The target was bile acid 7-alpha dehydratase.

Target sequence: MDIADLAALEEIKRLKYRYLRCVDTKDWDDLADALTEDAVADYGTPTYGKPLLLTGREAILEFMRTTLGPEIVTTHFASQPEIDIDGDRATGTWAFQDLVIATEHRVVISGAAFYEDVYRRGEDGRWRIAHTGYQRTYETTHSLDDLPSFRLTANRWAPAPTAAD

Starting minibinder: GREARRKLAREFREKLEEAAREIEEEADDDEVSDAEKAYLFFKAYLKLAGEYFRALRREEREER

In silico complex, binder last:
Amino acid sequence: MDIADLAALEEIKRLKYRYLRCVDTKDWDDLADALTEDAVADYGTPTYGKPLLLTGREAILEFMRTTLGPEIVTTHFASQPEIDIDGDRATGTWAFQDLVIATEHRVVISGAAFYEDVYRRGEDGRWRIAHTGYQRTYETTHSLDDLPSFRLTANRWAPAPTAAD
Amino acid sequence: GREARRKLAREFREKLEEAAREIEEEADDDEVSDAEKAYLFFKAYLKLAGEYFRALRREEREER
């Protein structure tokens, strides 16, 4: 691995970190900059009966904006990357855990997966996500009604709400 | 008991599968993207999970 590959490796890591932060902070403009125009996403839909592929940057952003409104609070952590660089293309596998709080439905979803990503360096010299996706290794779902003392005391987009109902 | 809880879990899975079929049937119109299907299924999941948990809590109370 030469110095150019080490620089690309670091750039790809920072790209992935920014992508995850943008999702959790709902920064859709900055998220758009992390994706190629023809990017494809597959966030796993095993129960749906067929893959649902979000094809194109615009489709990914539309999904994010409509699905992750202020009532949905998320955190995504990825680590332990295994990244292979081949010229202007790279692949990455990332260990991944997330937590999703659906405040209106009073449901918490958490689980783990491995991201399988493809990155591409554009003519502008910048690395972007060309494909991202994962399949759960496990997923758990809990009801906040089983935790009646639970209070979301801080939420960036909706100040400390009172308990529903 | 255990049998009733297994039945509730099976019913939850079956309802999720039915929701997916309904989304596909209603999306026979060419204008429904996979992104919109994913959104609709996520909303269905949240609703059905809530119903499932309420049913589990009822079953637990009846066992006491």
């Amino acid at each position: 691995m030469d110095i150019a590959d080490l620089a690309a490796l670091e750039e790809i890591k920072r790209l992935k970190y920014r992508y995850l932060r943008c999702v959790d902070t709902k920064d859709w403009d900055d998220l758009a900059d992390a994706l190629t125009e023809d990017a494809v996403a597959d966030y796993g839909t095993p129960t749906y009966g067929k893959p649902l592929l979000l094809t194109g940057r615009e489709a990914i952003l539309e999904f994010m904006r409509t699905t992750l409104g202020p009532e949905i609070v998320t955190t995504h952590f990825a680590s332990q990357p295994e990244i292979d660089i081949d010229g202007d293309r790279a692949t990455g596998t990332w260990a991944f855990q997330d937590l999703v709080i659906a405040t209106e439905h009073r449901v918490v979803i958490s689980g783990a997966a491995f991201y399988e990503d493809v990155y591409r360096r554009g003519e502008d010299g910048r690395w972007r996500i060309a494909h991202t996706g994962y399949q759960r290794t496990y997923e758990t779902t809990h009801s906040l009604d089983d935790l009646p003392s639970f209070r979301l005391t801080a939420n960036r987009w909706a100040p400390a709400p009172t308990a529903a109902d | 008991g255990r049998e009733a809880r297994r039945k509730l879990a099976r019913e939850f899975r079956e309802k999720l599968e039915e929701a997916a079929r309904e989304i596909e049937e209603e999306a026979d119109d060419d204008e429904v993207s996979d992104a919109e299907k994913a959104y609709l299924f996520f909303k269905a999941y949240l609703k059905l999970a809530g119903e499932y948990f309420r049913a589990l809590r009822r079953e637990e109370r009846e066992e006491r």

Every structure and binding effect described here was predicted by computation rather than measured.

## Round 1: Positions 23, 39 and 53

The predicted affinity conferred by swapping binder Ile23 to Trp, Tyr39 to Phe and Phe53 to Arg trailed far behind that of the starting design, the initial baseline. The original residues had touched target Tyr48, Thr66 and Thr67, and Thr141 through Ser143, respectively. The variant could not be placed reliably, and no single swap could be blamed.

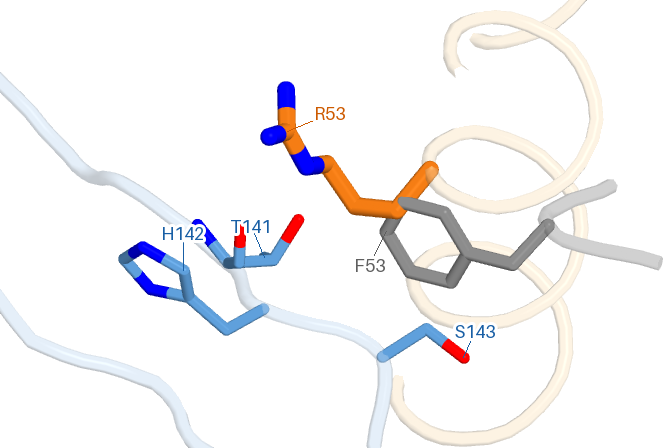
Phe53 to Arg beside target Thr141, His142 and Ser143, with the old side chain gray, the new one orange and target residues blue. In every panel, a dashed line is a polar contact in that particular model; the text counts only contacts that most of the models share.

## Round 2: Positions 34 and 41

Carrying Asp34 to Glu and Phe41 to Ile, the binder was greatly impaired in predicted binding. Asp34 had hydrogen-bonded to the backbone of target Leu53, while Phe41 lay against target Thr47 and Tyr48. Although charge and hydrophobicity were preserved, no convincing complex emerged, suggesting that length or shape mattered.

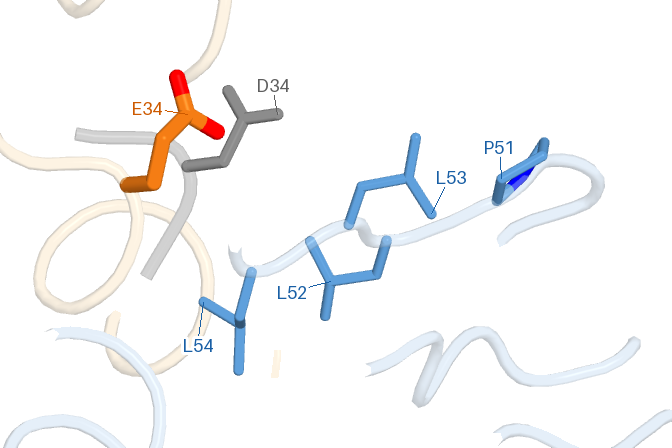
Asp34 to Glu beside target Pro51 through Leu54.

## Round 3: Position 45

Introducing Tyr45 to Leu decreased the binder's computed affinity. Tyrosine had packed against target Ile109 and Thr141 and hydrogen-bonded to the latter. Leucine only grazed Ile109, so the site probably needed tyrosine's reach, its hydroxyl, or both.

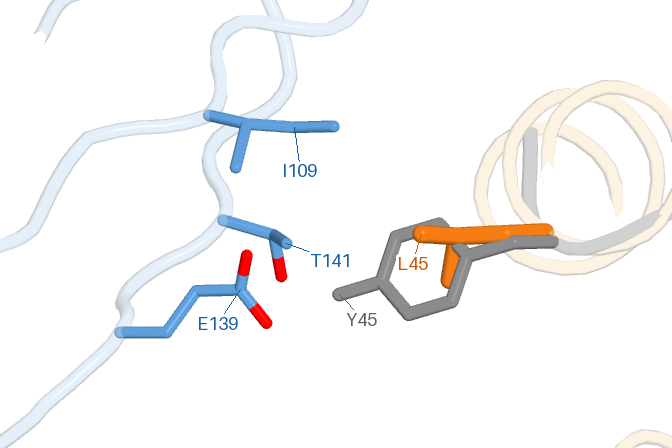
Tyr45 to Leu near target Ile109, Glu139 and Thr141.

## Round 4: Positions 20, 43 and 57

The variant with Ala20 to Arg, Lys43 to His and Arg57 to Thr showed far poorer predicted binding, with no dependable placement. Ala20 had touched target Tyr48, Lys43 had lacked a steady partner, and Arg57 had formed salt bridges with target Asp145 and Asp146. Losing that charge pairing may have contributed.

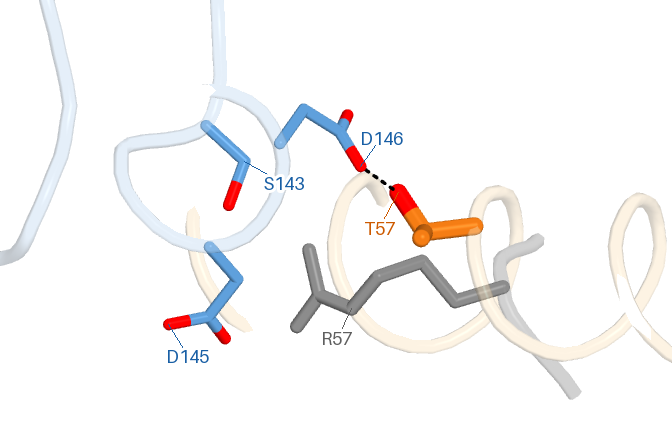
Arg57 to Thr near target Ser143, Asp145 and Asp146.

## Round 5: Positions 16, 34 and 41

In terms of modelled binding, Leu16 to Gln, Asp34 to Trp and Phe41 to Met made the binder far inferior to the baseline. The swaps altered both side chains resting on target Thr47 and replaced a small hydrogen-bond acceptor with a bulky ring. The resulting structure was too uncertain to interpret.

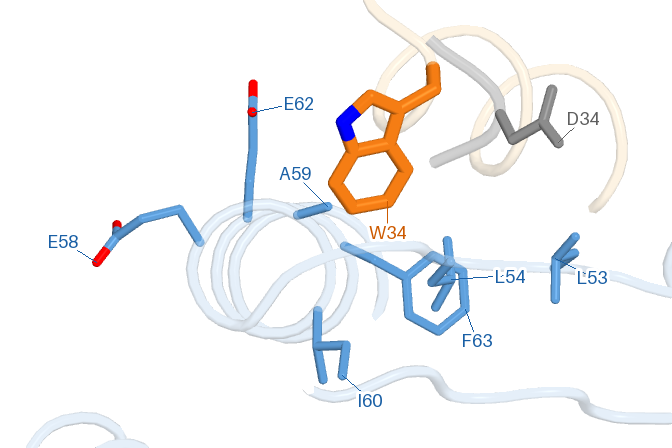
Asp34 to Trp near target Leu53, Leu54, Glu62 and Phe63.

## Round 6: Positions 24 and 38

The computed affinity conferred by Glu24 to Val and Ala38 to Met trailed that of the baseline. Valine touched target Thr47 but gave up glutamate's hydrogen bond to target Tyr48 and salt bridge to Lys50. Methionine reached beyond target Phe63 to Tyr43, Thr45, Leu52 and Leu54, while binder Asp34 lost its hydrogen bond. The added packing apparently did not repay the losses.

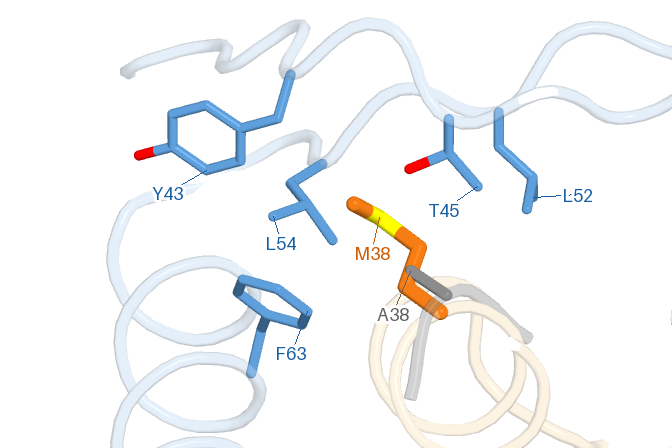
Ala38 to Met among target Tyr43, Thr45, Leu52, Leu54 and Phe63.

## Round 7: Position 34

Carrying Asp34 to Leu, the binder was severely impaired in predicted binding and found no reliable position on the target. Leucine roughly resembles aspartate in shape, but its side chain cannot hydrogen-bond to the target backbone. This lone swap therefore pointed to a role for the carboxylate.

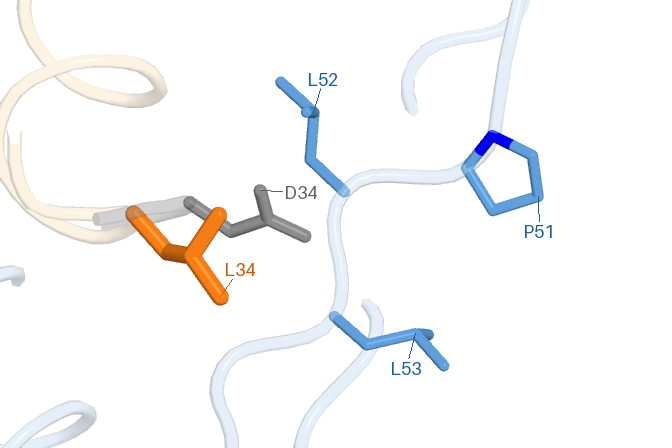
Asp34 to Leu, overlaid on the baseline pose, beside target Pro51, Leu52 and Leu53.

## Round 8: Position 39

Introducing Tyr39 to Asn increased the binder's predicted affinity. Tyrosine had simply rested on target Thr66 and Thr67, whereas asparagine hydrogen-bonded to the Thr66 backbone and to Thr67. A small amide seemed to suit this polar patch, even though binder Phe42 lost contact with target Ile72. This variant became the baseline.

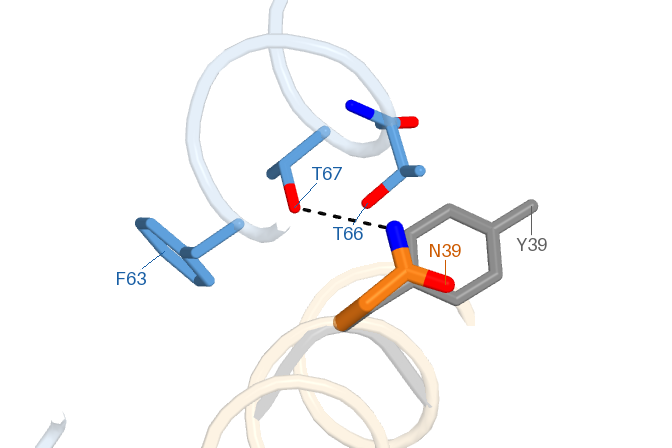
Tyr39 to Asn beside target Phe63, Thr66 and Thr67.

## Round 9: Positions 24 and 57

The variant with Glu24 to Ala and Arg57 to Asn showed much poorer computed binding and gave no trustworthy complex. Glu24 had paired with target Lys50, and Arg57 with target Asp145 and Asp146. Removing salt bridges at both ends of the interface was a plausible cause.

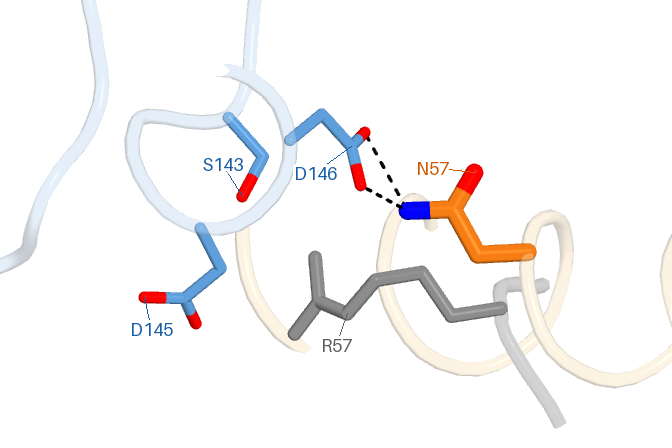
Arg57 to Asn near target Ser143, Asp145 and Asp146.

## Round 10: Position 41

In terms of predicted binding, Phe41 to Leu made the binder far inferior to the baseline. Leucine kept contact with target Tyr48 but traded Thr47 for Leu52, and binder Ile23 and Glu24 stopped packing against that tyrosine. The flat ring probably helped organize this region in a way that hydrophobicity alone could not.

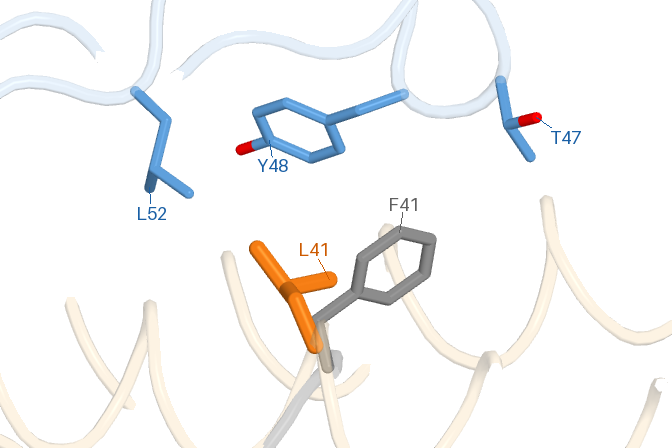
Phe41 to Leu beside target Thr47, Tyr48 and Leu52.

## Round 11: Position 53

The modelled affinity conferred by Phe53 to Tyr trailed that of the baseline. Tyrosine kept the packing along target Thr141 through Ser143 and added hydrogen bonds to Thr141, while binder Tyr45 switched its hydrogen bond from that threonine to target Glu139. These contacts did not readily explain the decline.

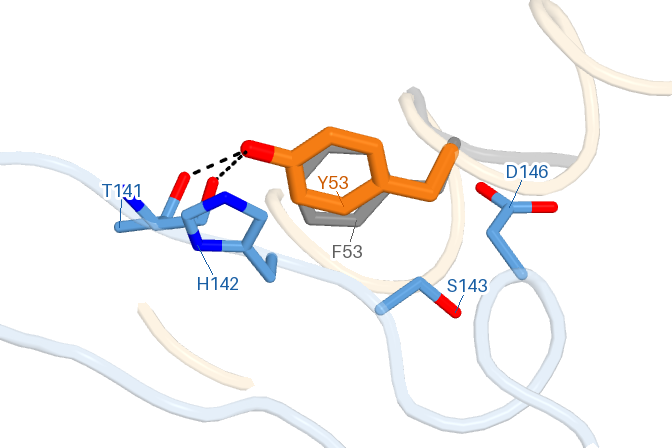
Phe53 to Tyr beside target Thr141, His142, Ser143 and Asp146.

## Round 12: Positions 20 and 50

Carrying Ala20 to Ile and Gly50 to Ala, the binder was improved in predicted binding. Isoleucine offered target Tyr48 a larger nonpolar partner. Ala50 only brushed target His105 and Val107, where glycine had made no steady contact, but alanine generally stabilizes helices. Either swap could have helped, and both joined Asn39 in the baseline.

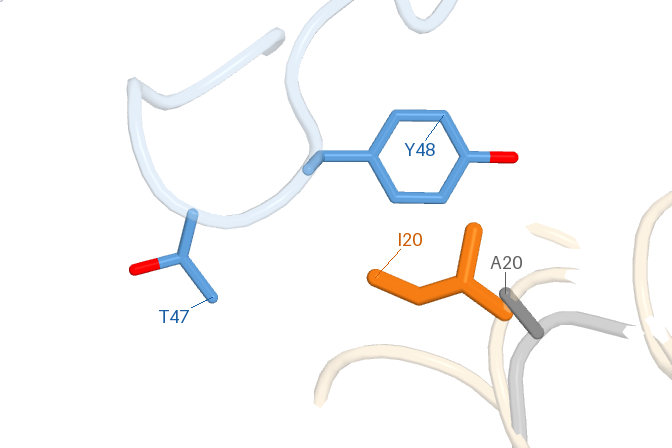
Ala20 to Ile beside target Thr47 and Tyr48.

## Round 13: Positions 24, 35 and 42

Introducing Glu24 to Asn, Ala35 to Ser and Phe42 to Asn sharply decreased computed affinity and left the binder's placement uncertain. Glu24 had hydrogen-bonded to target Tyr48, Ala35 had touched target Glu62 and Phe63, and Phe42 had covered target Thr67 and Ile72. Small polar groups may have been poor substitutes for that reach and nonpolar packing.

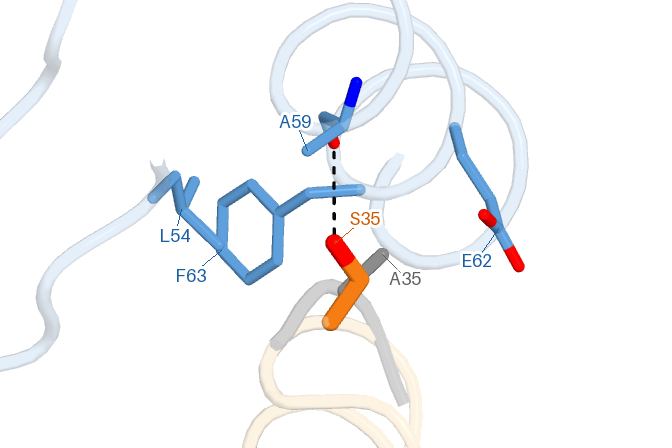
Ala35 to Ser near target Leu54, Ala59, Glu62 and Phe63.

## Round 14: Position 41

The Phe41 to His variant showed poorer predicted binding. Histidine retained target Tyr48 but lost Thr47, and binder Leu16, Ile20 and Glu24 lost contacts with the same loop. As with leucine, the smaller side chain seemed unable to support its neighbors, even though this one was aromatic.

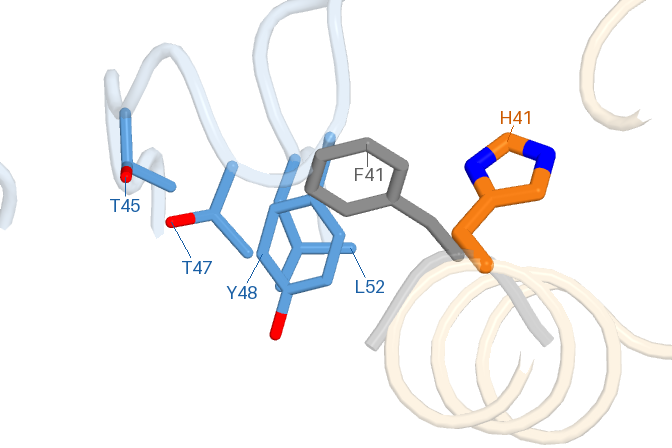
Phe41 to His near target Thr45, Thr47, Tyr48 and Leu52.

## Round 15: Positions 12, 49 and 53

In terms of expected binding, Phe12 to Tyr, Ala49 to Thr and Phe53 to Tyr made the binder superior to the baseline, and all three were kept. Position 12 made no steady target contact before or after. Thr49 packed against target Val107 and Thr141, whereas alanine had only skimmed Thr141. Tyr53 formed the same hydrogen bonds as in round 11, where it had been unfavorable alone, so the gain probably depended on its companions or the updated baseline.

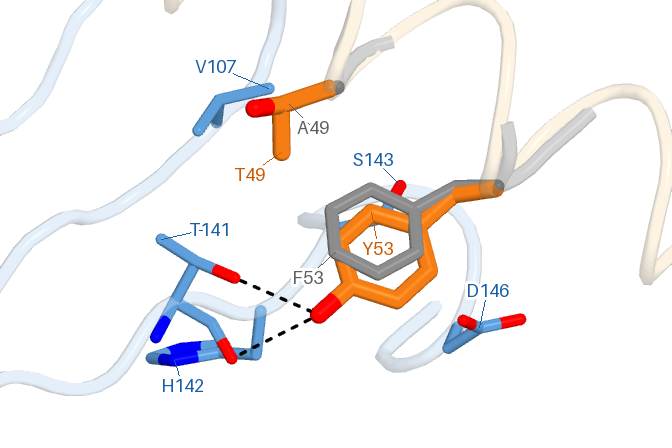
Phe53 to Tyr and Ala49 to Thr near target Val107 and Thr141 through Ser143.

## Round 16: Positions 34, 38 and 46

The predicted affinity conferred by Asp34 to Asn, Ala38 to Val and Leu46 to Asn fell far below the baseline's, with no credible complex. Asp34 had by then been hydrogen-bonded to the backbone of target Thr55. Ala38 had fitted against target Leu52 and Phe63, and Leu46 against target Ala102, His105 and Val107. Lost charge, crowding or lost nonpolar packing could each have contributed.

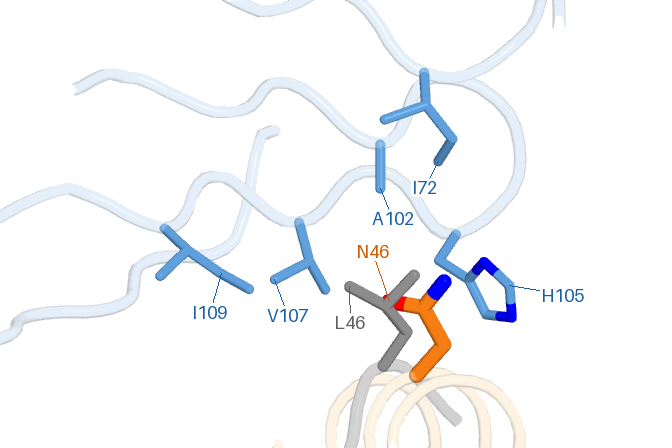
Leu46 to Asn, overlaid on the baseline pose, near target Ala102, His105 and Val107.

## What the target favored

The best design came from round 15 and far surpassed the start in predicted binding. It carried Phe12 to Tyr, Ala20 to Ile, Tyr39 to Asn, Ala49 to Thr, Gly50 to Ala and Phe53 to Tyr.

Final sequence: GREARRKLAREYREKLEEAIREIEEEADDDEVSDAEKANLFFKAYLKLTAEYYRALRREEREER

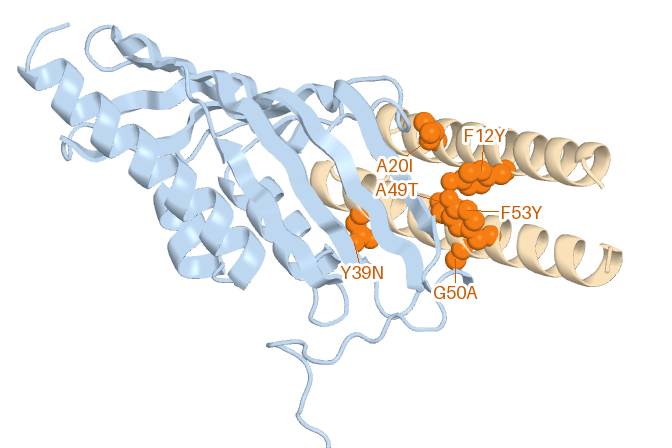
The final complex, with the target pale blue, the binder pale orange and side chains changed from the start as orange spheres.

Single swaps gave the clearest lessons. The predictions favored binder Asp34 for bonding to the target backbone, the Phe41 ring against target Thr47 and Tyr48, a small polar Asn39 beside target Thr67, and a long, hydroxyl-bearing Tyr45 reaching target Ile109 and Glu139.

Grouped swaps gave more tentative support to binder Ile20 and Glu24 at target Tyr48, small alanines at binder positions 35 and 38, nonpolar Phe42 and Leu46, and Arg57 facing the target's aspartates. Binder Thr49, Ala50 and Tyr53 were favored only in combinations.

The predictions argued against leucine at binder positions 34, 41 or 45, histidine at 41, stripping away the charges at 24 and 57 together, and assuming that extra contacts meant tighter binding.